Researcher: The target is a SWIM-type domain-containing protein from an unclassified Nocardioides, possibly just one domain: MKVQIRRVSKTTRRHKADGKGSTLDKAFVQGFVDGYSVICRAGKGWDCSCLDDECEHPDAIADLLHPEMLAELEDVAE

The starting binder is a nanobody, numbered sequentially: QVQLVEYGGGSVQAGGYLRLSCVASGSIFSELILGWYRQAPGKERELVASIMTDGSIYYADSVKGRFTISRDNAKNTVYLQMNSLKPEDTAVYYCAAKESGRYGERYWGQGTQVTVSS

The predicted pose of the binder on its target:
């Protein structure tokens, strides 16, 4: 099994240029497992390009992540 | 419920090309993971290509460099451009969609026949 992480982004609050309000960019990860793309967005959960029901490719990516990062990705209560 | 309807199948000689399309309805299209499977007689259905909600793409090794998957969210349509067709590509091609999320439900179209003669 070949596992690679391509991108990891933490949740970031971005303030609007007019000084009124902000945008919340939620945590995100993208990686590859045996050529399949695996992504996770906080609030959306894990997706894999293999299209298989109950695939375990997300677990391989999650195992490589720092626990604090994984907690951000799996926090759906925002 | 998601409904999927395939178009563009047919017969072509080896070396030719076809473009398949699949129109989806009944869900938010931009939140669907989309793909094409094929099944030849006596064989198991196999994933040929898929495209994720962020545009990430997968191709089976047997079609890399010859097939191109794309999606048009404004038209609720996923495409498969098939170039340099071989007799081994002969199969029923099925559009598939999966709702985002690890356990999202998967839906199938009825399939469209592609026949490549030598």
């Amino acid at each position: 099994m070949k596992v690679q992480i391509r991108r990891v982004s933490k949740t970031t609050r971005r303030h609007k240029a007019d000084g009124k309000g902000s945008t919340l960019d939620k945590a995100f990860v993208q990686g590859f497992v045996d050529g399949y793309s695996v992504i996770c967005r906080a609030g959306k959960g894990w997706d894999c390009s293999c299209l298989d029901d109950e695939c375990e490719h997300p677990d391989a990516i999650a195992d490589l992540l720092h626990p604090e990062m994984l907690a951000e990705l799996e926090d759906v209560a925002e | 419920q998601v409904q999927l309807v395939e178009y563009g199948g047919g017969s072509v000689q080896a070396g030719g090309y076809l473009r398949l399309s699949c129109v989806a309805s009944g869900s938010i299209f931009s939140e669907l993971i989309l793909g094409w499977y094929r099944q030849a007689p006596g064989k198991e259905r196999e994933l040929v290509a898929s495209i994720m909600t962020d545009g990430s793409i997968y191709y089976a090794d047997s079609v890399k460099g010859r097939f191109t998957i794309s999606r048009d969210n404004a038209k609720n349509t996923v495409y498969l451009q098939m170039n340099s067709l071989k007799p081994e590509d002969t199969a029923v091609y099925y559009c598939a969609a999966k709702e985002s999320g690890r356990y999202g439900e998967r839906y199938w179209g009825q399939g469209t026949q592609v026949t490549v003669s030598s």

Where does it sit?

Modeller: Along the target's strand residues Y36, S37, I39 and W46–C48, and the loop from S49 to E54. CDR2 covers S37 and I39, framework residues meet C50 and L51, and CDR3 faces acidic D47, D53 and E54. All structures and outcomes here are computed, not measured. Each round is compared with the parent, the best design so far.

Researcher: Any binding benefit from S100I?

Modeller: None; it's a predicted liability. In CDR3, S100 hydrogen-bonds to target D47. Isoleucine cannot, which may explain why no reliable pose emerges.

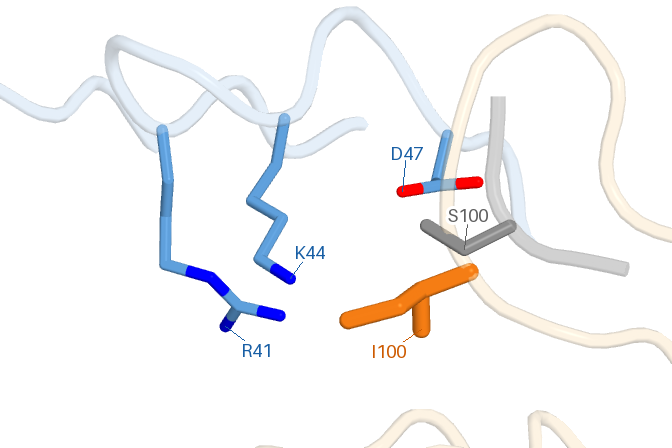
S100I near target R41, K44 and D47, with the old side chain gray, the new orange and target residues blue. Here and below, any dashes link polar atoms that lie close in one sampled model; the text follows the consensus of the predictions, so the two can differ.

Researcher: Does its neighbour G101S tighten or loosen the modelled complex?

Modeller: It loosens it, leaving the placement uncertain. G101 bonds to target D47 through its backbone, so a side chain may disturb the loop's shape.

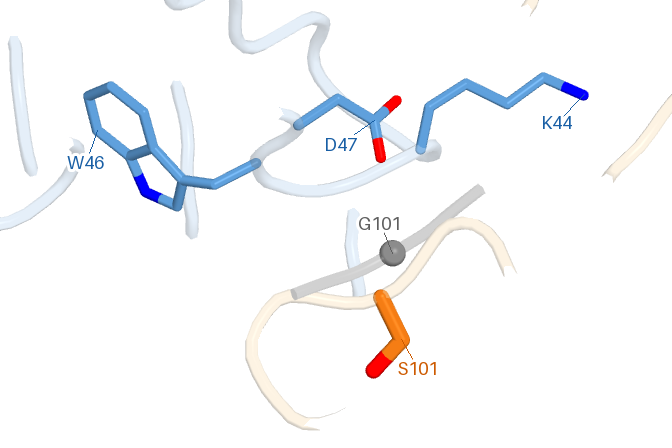
G101S near target K44, W46 and D47.

Researcher: True or false: M52F/I57T, in CDR2, strengthens predicted binding.

Modeller: False; it gets far weaker, with no dependable pose. Flexible M52 lies across target S37, I39 and D47–S49, where a rigid ring may not fit. I57 has no lasting contact, but the two effects aren't separated.

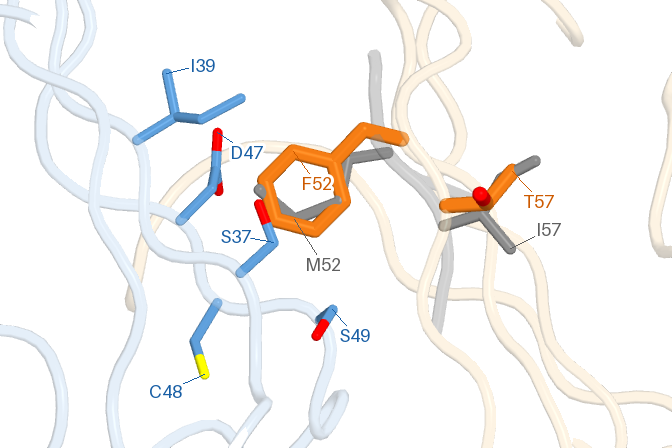
M52F/I57T with target S37, I39 and D47–S49.

Researcher: Any benefit from E105P, in CDR3?

Modeller: Yes, a predicted benefit, and it becomes the parent. Neither residue holds a target contact. Elsewhere, binder K98 trades packing on target L51 for salt bridges to D47 and D53, while binder R102 loses its bridge to D59. Proline may stiffen the loop, and removing a negative charge may suit this acidic surface.

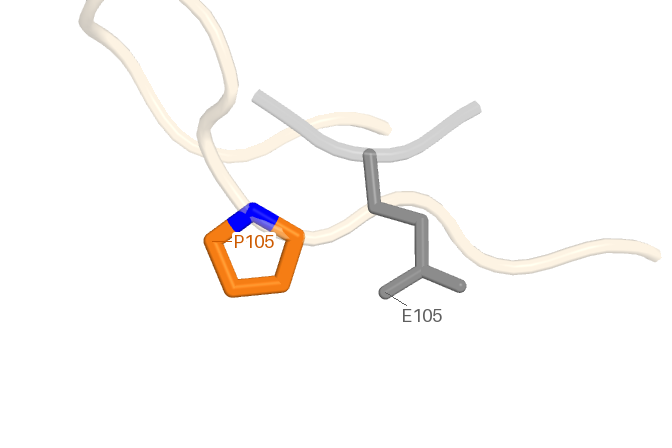
E105P, with no target residue close enough to draw.

Researcher: Does D54N/K98N tighten or loosen the prediction?

Modeller: It loosens it greatly, and no trustworthy pose remains. Binder D54, in CDR2, bonds to target Q30 and touches I39. Neutral asparagine cannot replace K98's two salt bridges, a plausible cause, though neither substitution is isolated.

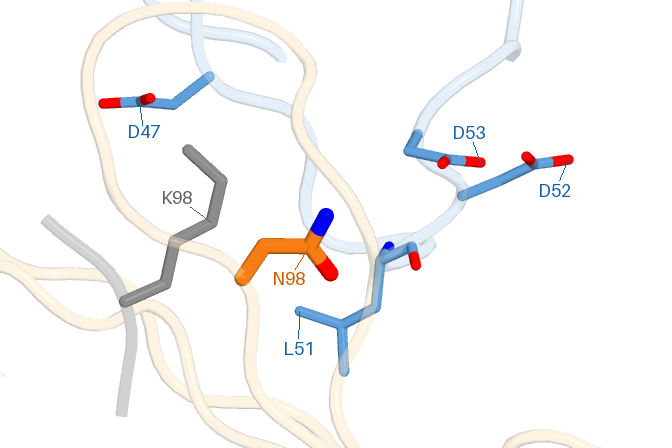
K98N with target D47 and L51–D53.

Researcher: True or false: I57T/Y103R improves modelled binding.

Modeller: False; it weakens. Position 57 still makes no steady contact. In CDR3, Y103 rests on target D53 and E54, with a backbone bond to D53. Arginine only grazes D53 despite its complementary charge, and binder K98 loses both bridges.

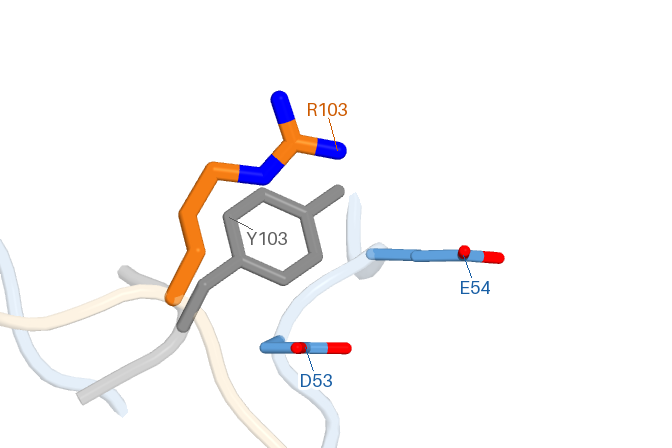
Y103R with target D53 and E54.

Researcher: Any gain from G101N/Y103I?

Modeller: None; the prediction worsens. N101 keeps the bond to target D47 and touches K44, but loses glycine's backbone bond to K44. I103 scarcely reaches target D53. Either loss could matter.

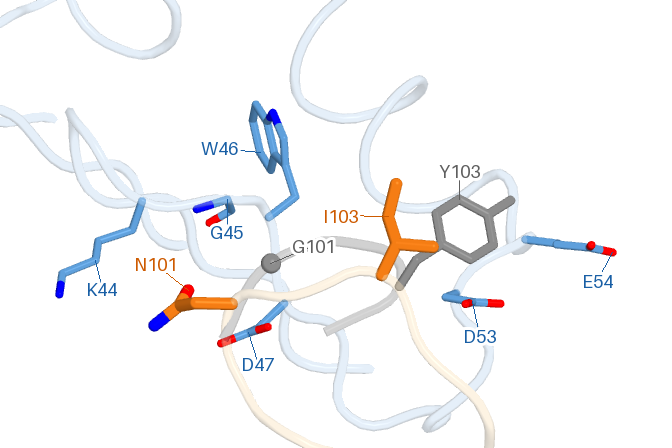
G101N/Y103I with target K44–D47, D53 and E54.

Researcher: Does I33V, in CDR1, tighten or loosen the modelled complex?

Modeller: It loosens it sharply. The shorter side chain shifts from target D47 to L51. Binder K98 loses its bridge to target D53, and binder S56 its bond to S37. One methyl group seems to affect how this parent seats.

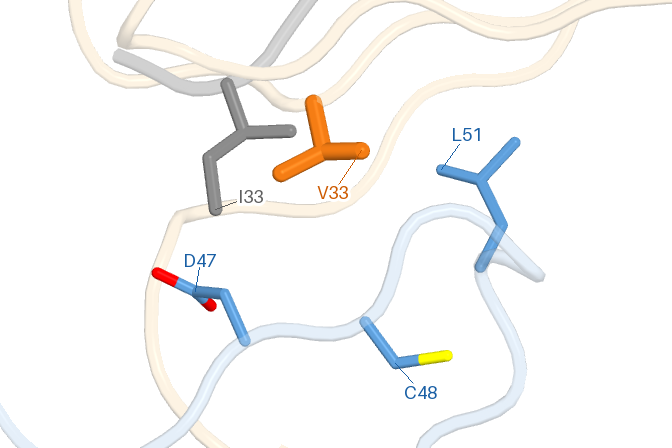
I33V with target D47, C48 and L51.

Researcher: True or false: E31D strengthens predicted binding.

Modeller: False; it weakens. In CDR1, E31 forms a salt bridge with target K44. Aspartate keeps the charge but loses the contact, perhaps because its reach is shorter in this pose.

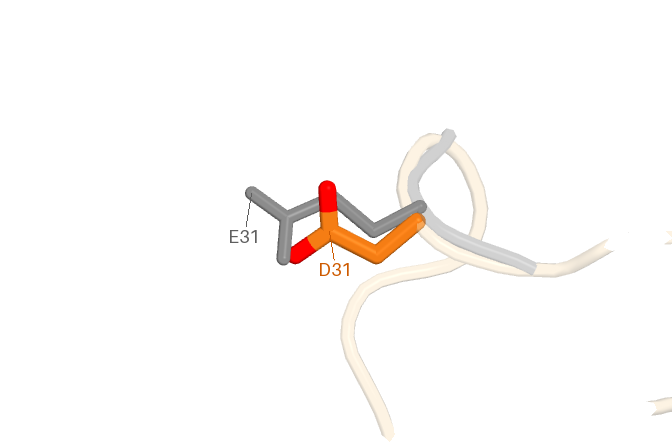
E31D, with the old binder laid onto the new pose and no target residue close enough to draw.

Researcher: Any benefit from R102N/R106M, in CDR3?

Modeller: None; it's a modelled liability. R102 lies against target W46 and P58 and bonds to the backbone of D52, D53 and C55. R106 bonds to target L51's backbone, and both arginines bridge to D53. Asparagine merely brushes D53 and methionine only packs on L51, so much of that polar network disappears.

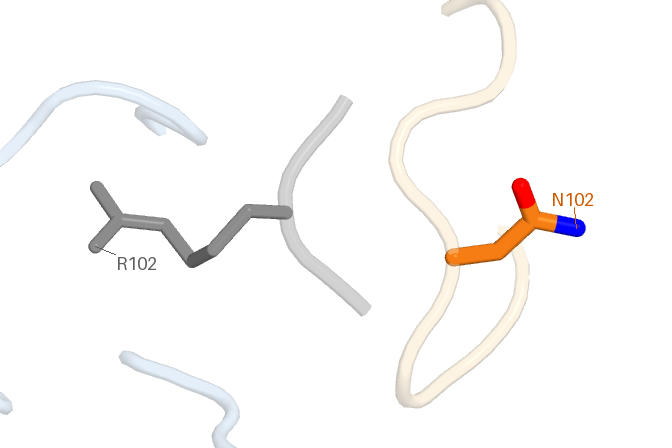
R102N, with the old binder laid onto the new pose and no target residue close enough to draw.

Researcher: Does S50D/Y103R tighten or loosen the prediction?

Modeller: It loosens it badly, leaving no credible pose. In CDR2, S50 bonds to target S49's backbone and touches L51, probably a poor place to bury a charge. Y103's ring, which covers target D53 and E54, goes too, so blame is uncertain.

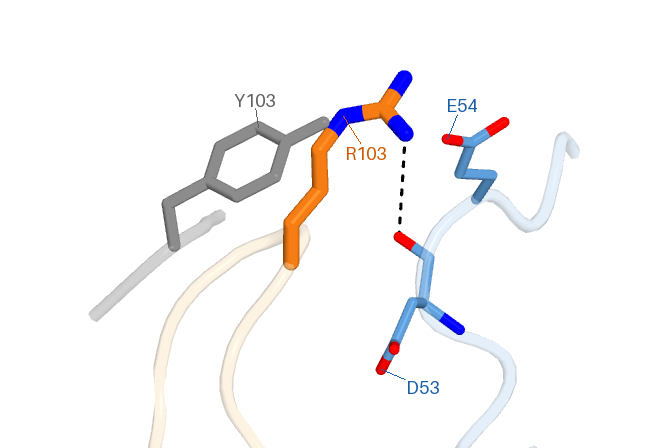
Y103R with target D53 and E54.

Researcher: True or false: S50T/Y58G improves computed binding.

Modeller: False; it declines. Threonine preserves the hydroxyl and both contacts, adding packing on target S49. In CDR2, Y58 rests on target Y36 and S49, whereas glycine hardly meets S49. The missing ring is the likelier cost.

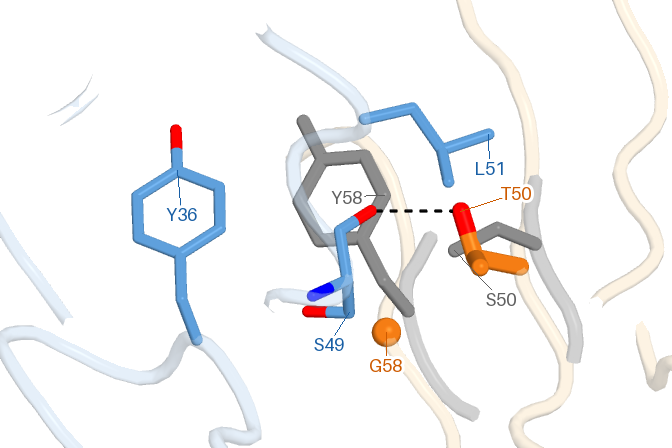
S50T/Y58G with target Y36, S49 and L51.

Researcher: Any gain from M52Y/R102Y?

Modeller: None; it's a large predicted liability, with the placement unresolved. Another ring replaces methionine on the target's strands, and R102's charged network around target D53 is removed. Either could be responsible.

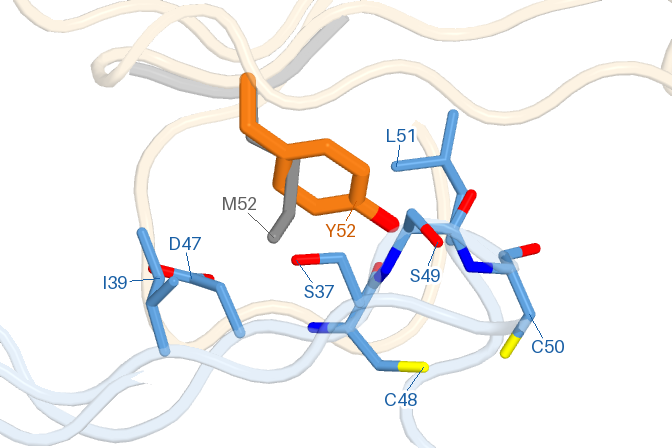
M52Y laid onto the earlier design's pose, with target S37, I39 and D47–L51.

Researcher: Does I33L/M52I tighten or loosen the modelled complex?

Modeller: It tightens it, and both carry forward. L33 reaches target L51 as well as D47. I52 keeps target S37, I39 and S49 but gives up V38, D47 and C48, while binder T53 gains a bond to D47. Position 52 touches less, so better fit may be the reason, though credit belongs to the pair.

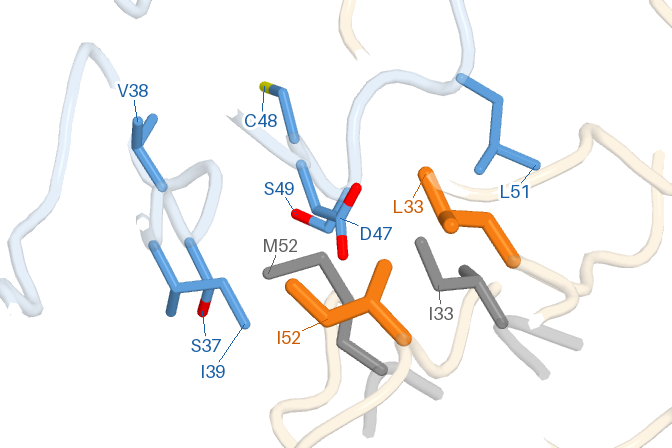
I33L/M52I with target S37–I39, D47–S49 and L51.

Researcher: True or false: L33I/Y103R strengthens predicted binding.

Modeller: False; it weakens. Position 33 still touches target D47 and L51, and position 103 still touches E54, so their own contacts don't explain it. Elsewhere, binder E31 loses target K44, and binder R102 its bond to C55.

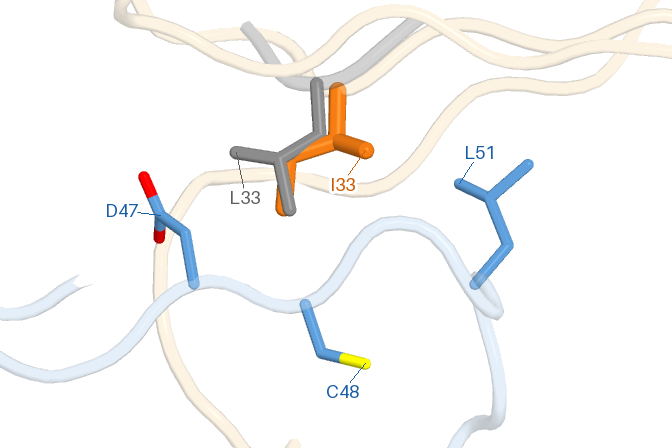
L33I with target D47, C48 and L51.

Researcher: Any benefit from L33V/I52L?

Modeller: Yes, a predicted benefit, making this the parent. V33 keeps only target D47, while L52 adds C48. Framework Y37 and L47 regain target L51, although some CDR2 hydrogen bonds go. Valine was costly beside M52, so positions 33 and 52 probably fit the surface jointly.

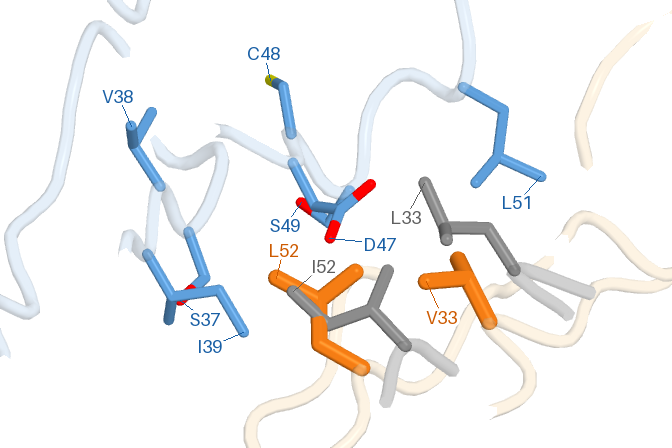
L33V/I52L with target S37–I39, D47–S49 and L51.

Researcher: Does E31D/L34Y, in CDR1, tighten or loosen the prediction?

Modeller: It loosens it. D31 loses the bridge to target K44. L34 has no steady contact, and tyrosine only skims target L51. Binder V33 also leaves target D47, suggesting the bulky ring shifts the loop.

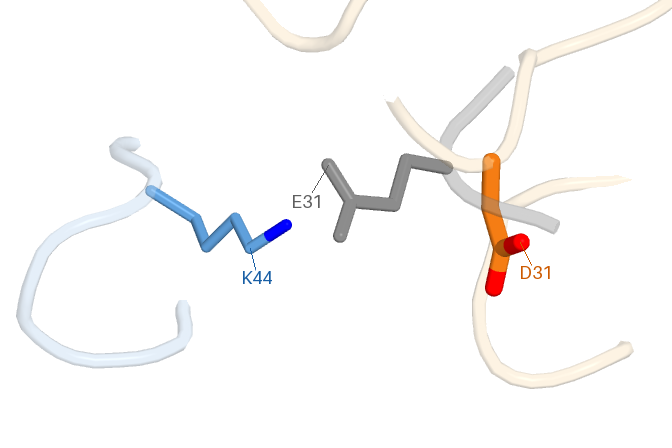
E31D with target K44.

Researcher: True or false: E31D/I57T strengthens modelled binding.

Modeller: False; it's essentially unchanged, so the parent stays. Here D31 does bridge to target K44, and T57, like isoleucine, holds no contact. Aspartate can apparently serve in some settings, which points toward L34Y in the previous round.

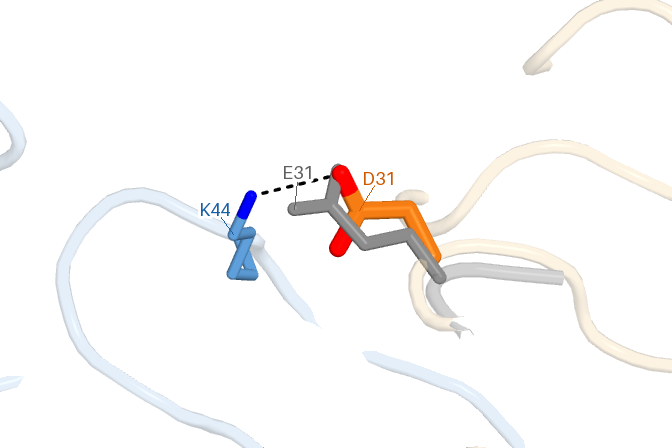
E31D with target K44.

Researcher: Which design is best overall?

Modeller: The one carrying I33V/M52L/E105P, predicted to bind far better than the start, with a confidently modelled interface: QVQLVEYGGGSVQAGGYLRLSCVASGSIFSELVLGWYRQAPGKERELVASILTDGSIYYADSVKGRFTISRDNAKNTVYLQMNSLKPEDTAVYYCAAKESGRYGPRYWGQGTQVTVSS

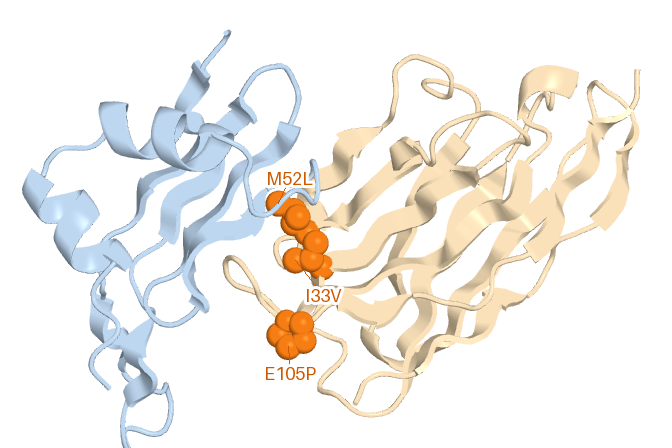
The final complex, target pale blue and binder pale orange, with side chains that differ from the start as orange spheres.

Researcher: What does this target want from a binder?

Modeller: The predictions favor positive charge at binder K98, R102 and R106, facing target D47 and D53, and an acid at 31 that reaches target K44. In CDR3 they favor S100's hydroxyl, glycine at 101 and proline at 105. Tyrosines at 58 and 103 cover target Y36 and D53–E54, while a small hydroxyl residue at 50 meets S49's backbone.

Positions 33 and 52 do best as a matched aliphatic pair, here valine on target D47 and leuc­ine across S37, I39, C48 and S49, with framework Y37 and L47 against L51. The predictions argue against rings at 34 or 52, an acid at 50, arginine at 103 and removing CDR3's basic residues, though all those warnings come from paired substitutions.